The target is a DUF2845 domain-containing protein from Gammaproteobacteria.

Target sequence: MRYTLALPLLLVAGPLPAQTLETPGYRIEIIEQCEEGTVGCDNVLYRGTSKKSGNTLELKGRQLMRLCADGVTPCQALGYEFNNGDTRYVVGEDGHLSVTRGERTLVDQQGEWR

Starting minibinder sequence: EYEIRVSPDRTDRDGRRRYYYFTVDRNGDAVAYKEDEDGRELARRDYRLGRRLYRSRSYRELKRAIRRYLFRFLRSLA

Computed backbone of the complex, before any changes:
């Protein structure tokens, strides 16, 4: 019974497309590697390609969620967070790409989800 | 049929996990519900979103539209 909710074998067929973000400098693919429909997935793949150099980077990270006032119930998807050493990548639900190291901003670009 | 499952970041106030589901069929008939960790239904809401839910939407746009209804349901419980 509970296992039937993993049953969406449909879910097995579901994660065909990555979510693609285009910024002026980057093409970014986000793939949530959880059961289809999971909110708050902590197994997310980032694939970023620099449009200038063609270099690619893959990172693993998690979905960022805002909780309701009860401190438990998820109320809003905020985006995704990835870390590469001391460099933090944040991809917002609004399409903003932020790459920071410590207090330094390395990339700050507004993109468009496709 | 499309199904959303919400994995909570935290346990509920009583220290138990809760699961939230949103399913929608090809006609746009949908159900949101909340379960305890034993699979017992705690809350339920039915929706009639219509087949236009799927019209002219990318995969991401569809997910965002469906999530909007799910978060509305969740806020009504919180």
């Amino acid at each position: 019974m509970r296992y039937t909710l993993a049953l969406p074998l449909l879910l097995v067929a579901g994660p065909l497309p990555a979510q693609t973000l285009e910024t002026p400098g980057y093409r970014i693919e986000i793939i949530e590697q959880c059961e289809e429909g999971t909110v708050g997935c902590d197994n997310v793949l980032y694939r970023g390609t620099s449009k200038k150099s063609g270099n690619t980077l893959e990172l693993k990270g998690r979905q960022l969620m805002r909780l309701c006032a009860d401190g438990v119930t998820p109320c809003q998807a905020l985006g995704y967070e990835f870390n590469n050493g001391d460099t933090r990548y944040v991809v917002g639900e609004d399409g903003h790409l932020s790459v920071t190291r410590g207090e330094r901003t390395l990339v700050d670009q507004q993109g468009e989800w496709r | 049929e499309y199904e959303i499952r919400v994995s909570p970041d935290r346990t509920d106030r009583d220290g138990r996990r809760r699961y939230y589901y949103f399913t929608v069929d090809r006609n746009g008939d949908a159900v949101a519900y909340k379960e305890d960790e034993d699979g017992r239904e705690l809350a339920r809401r039915d929706y009639r979103l219509g087949r236009r839910l799927y019209r002219s939407r990318s995969y991401r746009e569809l997910k965002r539209a469906i999530r909007r209804y799910l978060f509305r349901f969740l806020r009504s419980l919180a």

All structures and binding effects described here are computed, not measured.

The first round tries arginine in place of Tyr20, in the binder's second strand, and valine in place of Leu74, in its helix; predicted binding drops. Neither the starting design nor the variant has a reliable pose on the target, so contacts cannot explain the decline. The starting design remains the parent sequence.

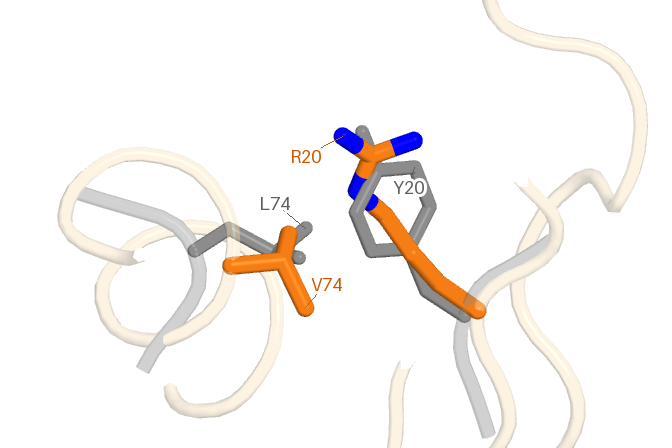
Arginine in place of Tyr20 and valine in place of Leu74, with old side chains gray and new ones orange; target residues, blue in the close-ups, are too distant to be drawn here. Each close-up shows one of several predicted models, with close polar atoms joined by dashes; the text follows the consensus of the predictions, so the two can differ.

With methionine in place of Phe71, also in the helix, binding is judged computationally to be weaker than for the parent sequence. A rigid aromatic ring gives way to a flexible hydrophobic chain, but both poses are uncertain and no lost contact can be identified. Phenylalanine stays.

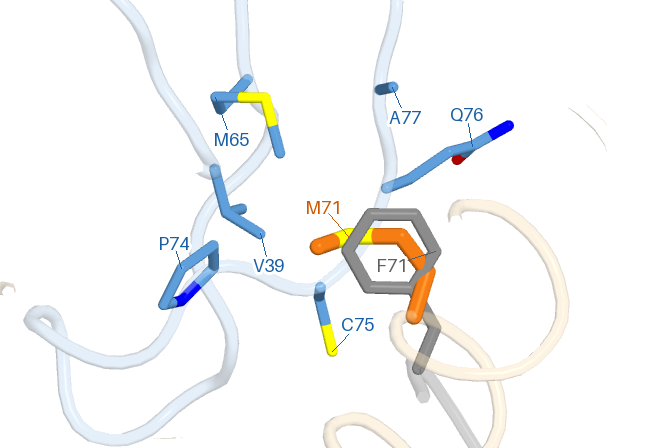
Methionine in place of Phe71, with target Val39, Met65, Pro74, Cys75, Gln76 and Ala77.

Modeling suggests that, with asparagine in place of Asp38, the binder's affinity stays about the same. Removing this loop's negative charge leaves the placement on the target unresolved, and the mutation is not kept.

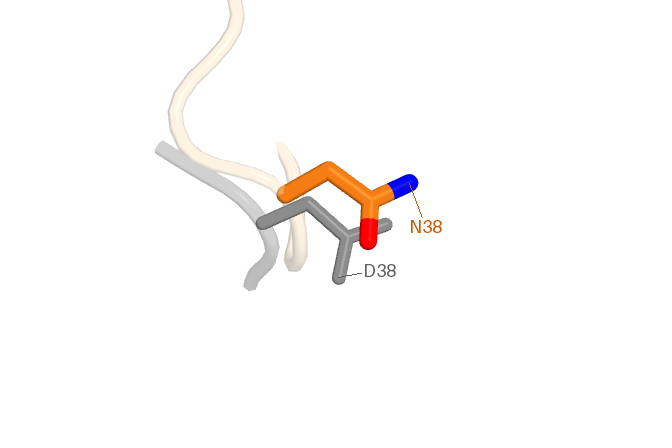
Asparagine in place of Asp38, with no target residue near enough to be drawn.

Given tryptophan in place of Tyr2, near the N-terminus, and methionine in place of Tyr59, in the helix, affinity is expected to decrease. There is still no dependable pose from which to read a cause, and both tyrosines are retained.

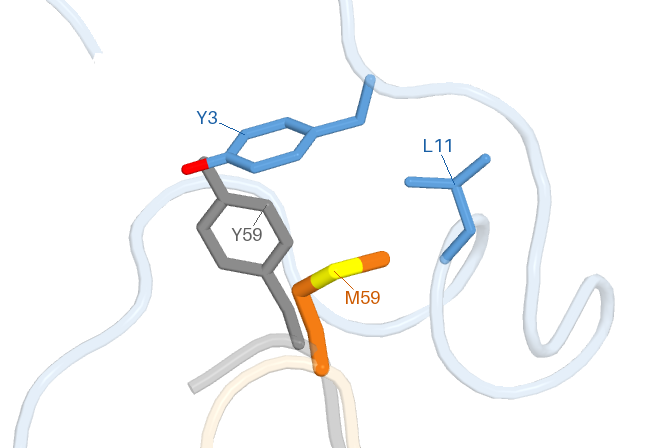
Methionine in place of Tyr59, with target Tyr3 and Leu11.

Following the introduction of leucine in place of Pro8 and glutamate in place of Arg75, predicted binding is enhanced. A defined pose emerges, with Leu8, in the first strand, against target Val39 and Pro74, and Glu75, in the helix, against target Cys68 and Cys75. Leucine offers hydrophobic surface and restores the backbone NH that proline lacks, while the charge reversal may suit the nearby target Arg66. Their contributions cannot be separated, and both enter the parent sequence.

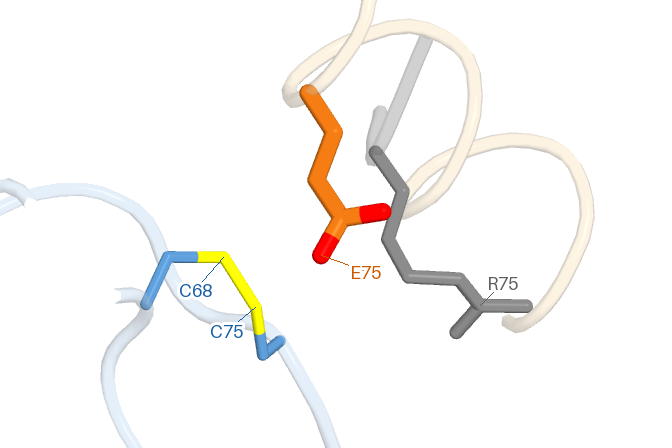
Glutamate in place of Arg75, with target Cys68 and Cys75.

The next round tries asparagine in place of Phe71, and modeled binding falls sharply. In the parent sequence, the ring rests on target Val39, Met65, Pro74, Cys75 and Gln76; with asparagine, no reliable pose remains. A small polar amide presumably cannot cover this largely hydrophobic patch, and the earlier methionine result hints that hydrophobicity alone is insufficient. The mutation is discarded.

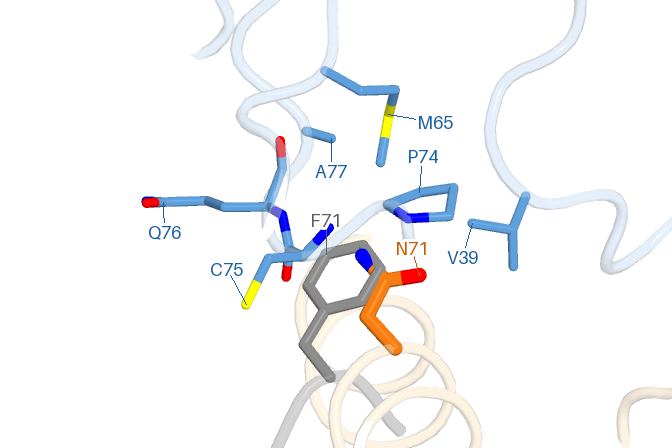
Asparagine in place of Phe71, with target Val39, Met65, Pro74, Cys75, Gln76 and Ala77.

For glutamine in place of Ala78, at the C-terminus, the prediction is improved binding. Alanine makes no consistent contact, whereas the longer, polar glutamine hydrogen-bonds to target Thr73. This link plausibly secures the end of the binder and outweighs the loss of packing between binder Arg13 and target Val72. Gln78 is carried forward.

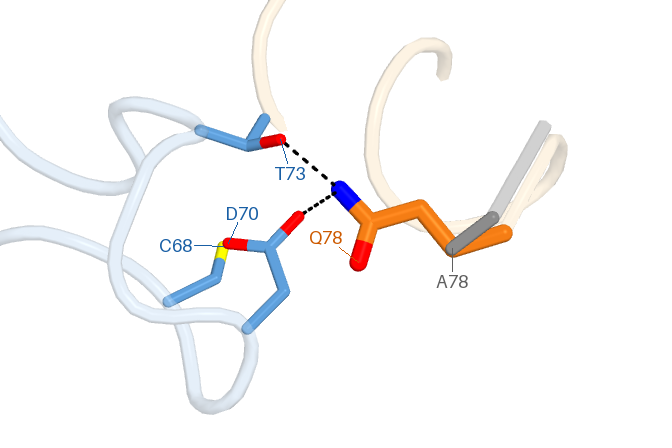
Glutamine in place of Ala78, with target Cys68, Asp70 and Thr73.

Modeling indicates that, with isoleucine in place of Tyr59, the binder loses much of its affinity. Tyrosine both lies against target Glu36 and hydrogen-bonds to it; isoleucine, shorter and without a hydroxyl, makes no lasting contact. Binder Arg60 also loses its packing on target Gln19, suggesting that the tyrosine helps seat this part of the helix. The parent sequence is unchanged.

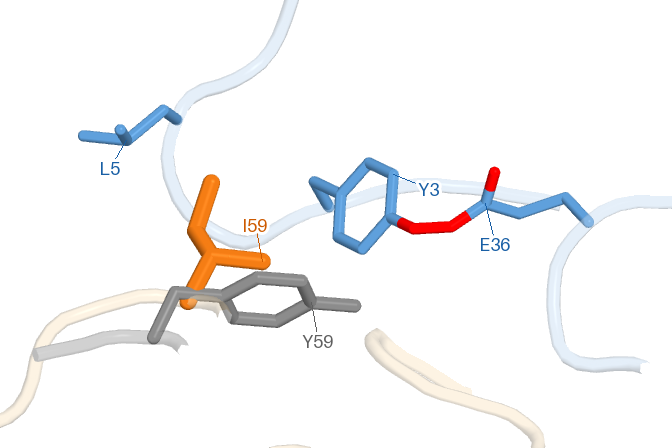
Isoleucine in place of Tyr59, with target Tyr3, Leu5 and Glu36.

With aspartate in place of Glu1 and leucine in place of Val6, affinity is expected to increase. Neither terminal acid engages the target steadily. In the first strand, however, leucine keeps valine's contact with target Gly37 and extends to Val39, while binder Leu74 gains packing on target Pro74. The longer hydrophobic side chain is the likelier cause, although this round does not isolate it. Both mutations are adopted.

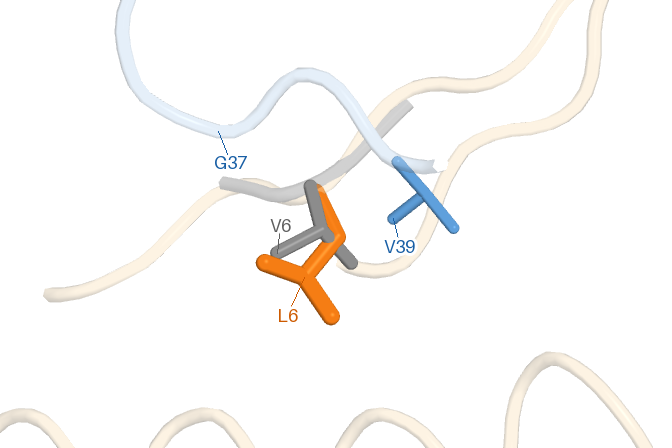
Leucine in place of Val6, with target Gly37 and Val39.

After isoleucine is put in place of Leu6 and tyrosine in place of Leu74, predicted binding is greatly reduced. The leucines sit against target Gly37 and Val39, and target Thr73 and Pro74, respectively, whereas the variant has no settled pose. Branching closer to the backbone may fit position 6 poorly, or the ring may crowd position 74; either could be responsible. Both leucines stay.

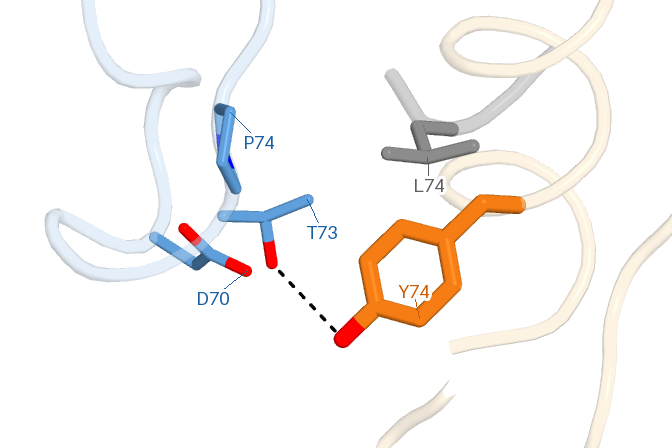
Tyrosine in place of Leu74, with target Asp70, Thr73 and Pro74.

A further round tries glycine in place of Arg60 and lysine in place of Phe71; computed binding drops steeply. In the parent sequence, Arg60 hydrogen-bonds to target Gln19 and the Glu93 backbone, forms a salt bridge with Glu93 and lies against Trp113. Glycine removes that side chain and tends to destabilize helices, while lysine brings charge to the hydrophobic patch under Phe71, which now includes target Ala77. The pose becomes indeterminate, and neither mutation is kept.

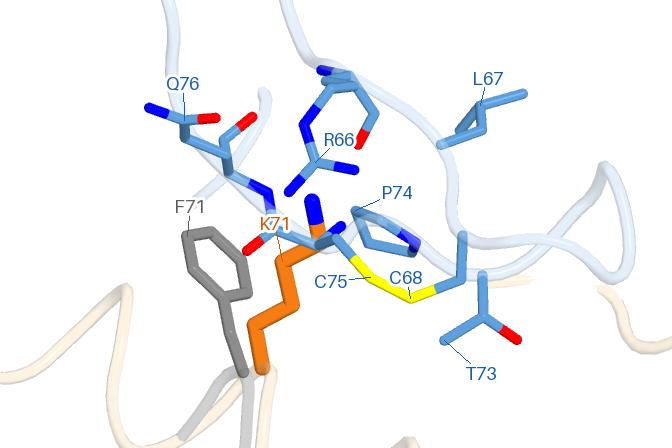
Lysine in place of Phe71, overlaid on the parent sequence's pose, with target Arg66, Leu67, Cys68 and Thr73 through Gln76.

For glutamine in place of Arg60 together with aspartate in place of Glu75, the prediction is much weaker binding. Neutral Gln60 only rests against target Gln19, giving up arginine's hydrogen bonds, salt bridge and contact with target Trp113. Asp75 merely grazes target Cys68, where glutamate meets both Cys68 and Cys75. Shortened reach at either position could explain the result, and the pair is dropped.

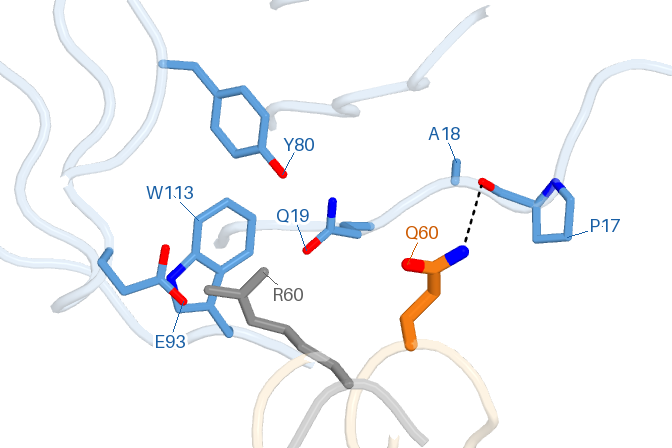
Glutamine in place of Arg60, with target Pro17, Ala18, Gln19, Tyr80, Glu93 and Trp113.

Modeling suggests that, with alanine in place of Leu70 and arginine in place of Phe71, the binder suffers a large loss of affinity. No dependable pose survives. Leu70 only brushes target Val39, so suspicion falls mainly on exchanging the well-packed ring for a charged group, consistent with the other replacements at position 71. A structural role for Leu70 cannot be excluded, and both residues are retained.

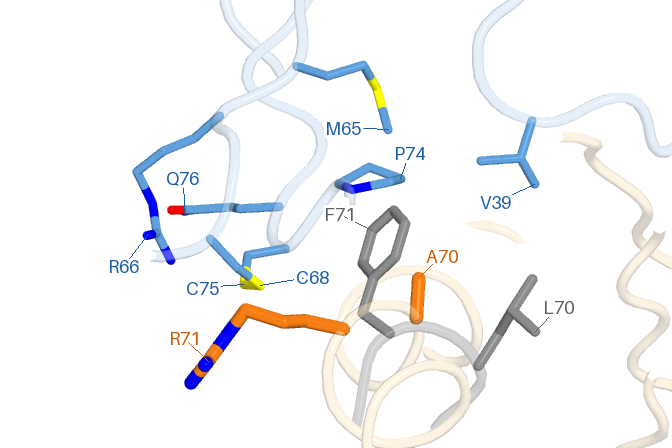
Arginine in place of Phe71 and alanine in place of Leu70, overlaid on the parent sequence's pose, with target Val39, Met65, Arg66, Cys68, Pro74, Cys75 and Gln76.

Given tyrosine in place of Arg60, affinity is expected to stay about level. Arginine's links to target Glu93 disappear, but tyrosine lies along target Pro17, Ala18 and Gln19 and hydrogen-bonds to the Pro17 backbone. Binder Arg64 takes over the hydrogen bond to target Gln19 and the packing on Trp113. Farther along, binder Gln78 bonds to the backbone of target Asp70, while binder Leu74 and Glu75 release target Pro74 and Cys68, respectively. These exchanges apparently balance, so a charge at position 60 seems dispensable when other contacts compensate. The parent sequence keeps arginine.

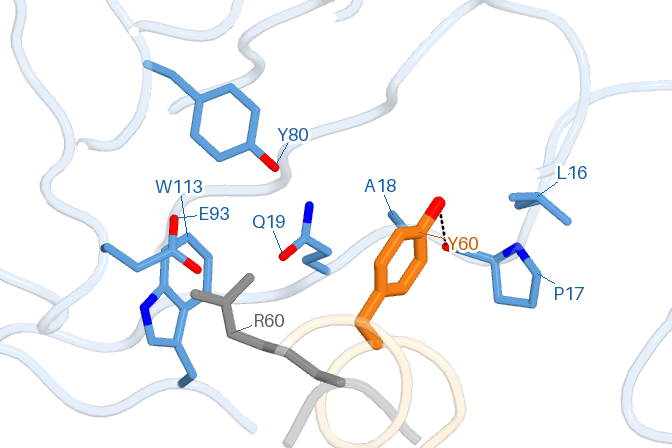
Tyrosine in place of Arg60, with target Leu16 through Gln19, Tyr80, Glu93 and Trp113.

Following the introduction of phenylalanine in place of Arg67, in the helix, predicted binding is reduced. Arginine lies across target Val39 and Ala77 and pairs its charge with Glu93; phenylalanine keeps only Val39. Binder Leu6 also loses target Val39, and Tyr59 loses target Glu36. A new salt bridge from binder Lys63 to target Glu32, and a hydrogen bond from Gln78 to the target Asp70 backbone, seem inadequate compensation. Arg67 stays.

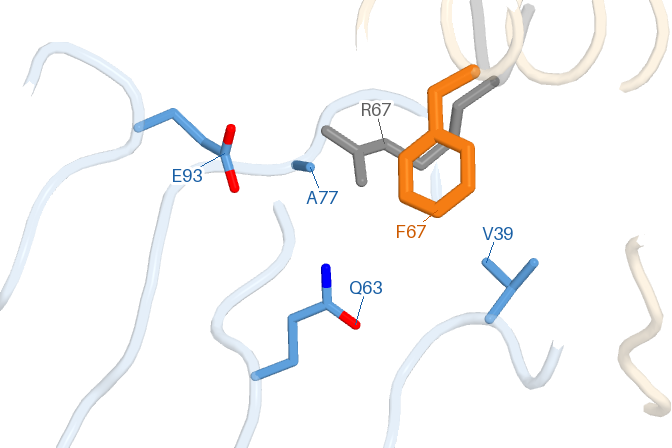
Phenylalanine in place of Arg67, with target Val39, Gln63, Ala77 and Glu93.

Another round tries alanine in place of Arg10, in the first strand, and isoleucine in place of Leu53, in a loop; modeled binding rises. Arg10 hydrogen-bonds to the backbone of target Val72 and lies against Val72, Thr73 and Pro74, whereas alanine only skims Val72 and Pro74. Position 53 has no consistent contact in either form. Binder Glu75 gains a salt bridge to target Arg66 and Gln78 a hydrogen bond to the target Asp70 backbone, though Leu74 releases target Pro74 and Glu75 releases target Cys68. The helix end may settle more favorably, but the contacts do not establish which mutation helps. Both join the parent sequence.

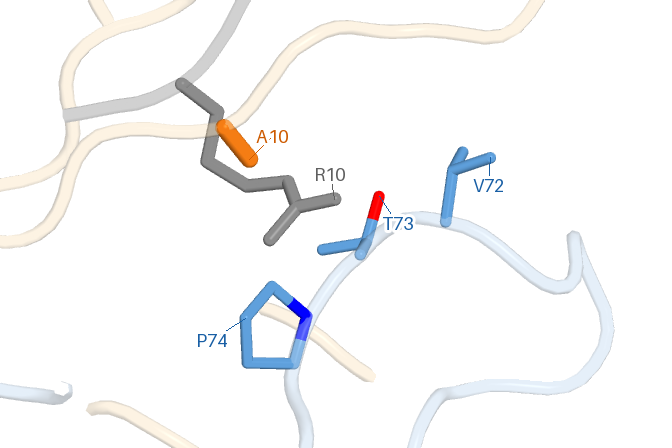
Alanine in place of Arg10, with target Val72, Thr73 and Pro74.

For valine in place of Leu6, the prediction is weakened binding. Leucine sits firmly on target Gly37 and Val39, which the shorter valine scarcely reaches. This isolated reversal supports the inference that leucine contributed to the earlier gain, and Leu6 is retained.

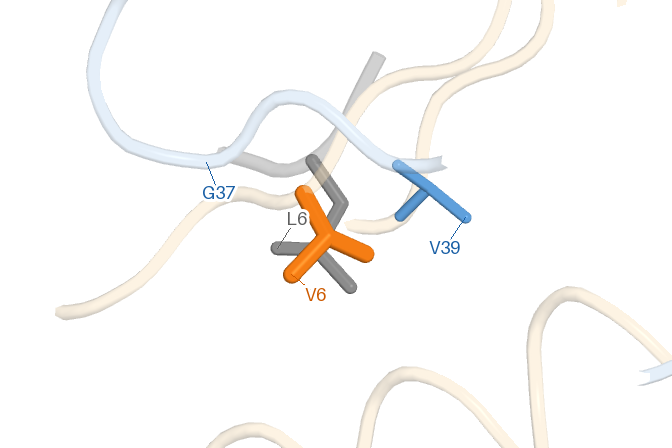
Valine in place of Leu6, with target Gly37 and Val39.

The best design overall carries Asp1, Leu6, Leu8, Ala10, Ile53, Glu75 and Gln78. It is predicted to bind far better than the starting design, with a confidently modeled interface.

Final sequence: DYEIRLSLDATDRDGRRRYYYFTVDRNGDAVAYKEDEDGRELARRDYRLGRRIYRSRSYRELKRAIRRYLFRFLESLQ

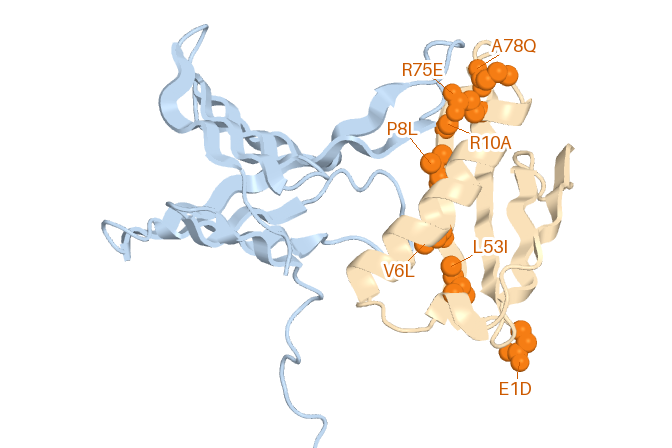
The final complex, with the target pale blue, the binder pale orange and side chains that differ from the start shown as orange spheres.

The predictions favor a binder that covers the target's hydrophobic patch around Val39 and Pro74 with both a strand and a helix. From the strand, leucines at positions 6 and 8 supply packing, while Ser7 pairs its backbone with target Gly37 and Val39. From the helix, Phe71 spans target Val39, Met65 and Pro74 through Ala77, with Leu74 alongside on target Thr73.

Around this center, the models favor long side chains with polar ends: Tyr59 for target Glu36; arginines at 60, 64 and 67 for target Glu93; Glu75 for target Arg66; and Gln78 for the backbone of target Asp70. Position 60 also tolerates tyrosine, and position 10 can be small. The predictions argue against replacing Phe71, especially with polar or charged residues, against valine at position 6, and against purely hydrophobic substitutes for Tyr59 or Arg67. Shortening positions 60 and 75 together is also disfavored, as is combining isoleucine at 6 with tyrosine at 74.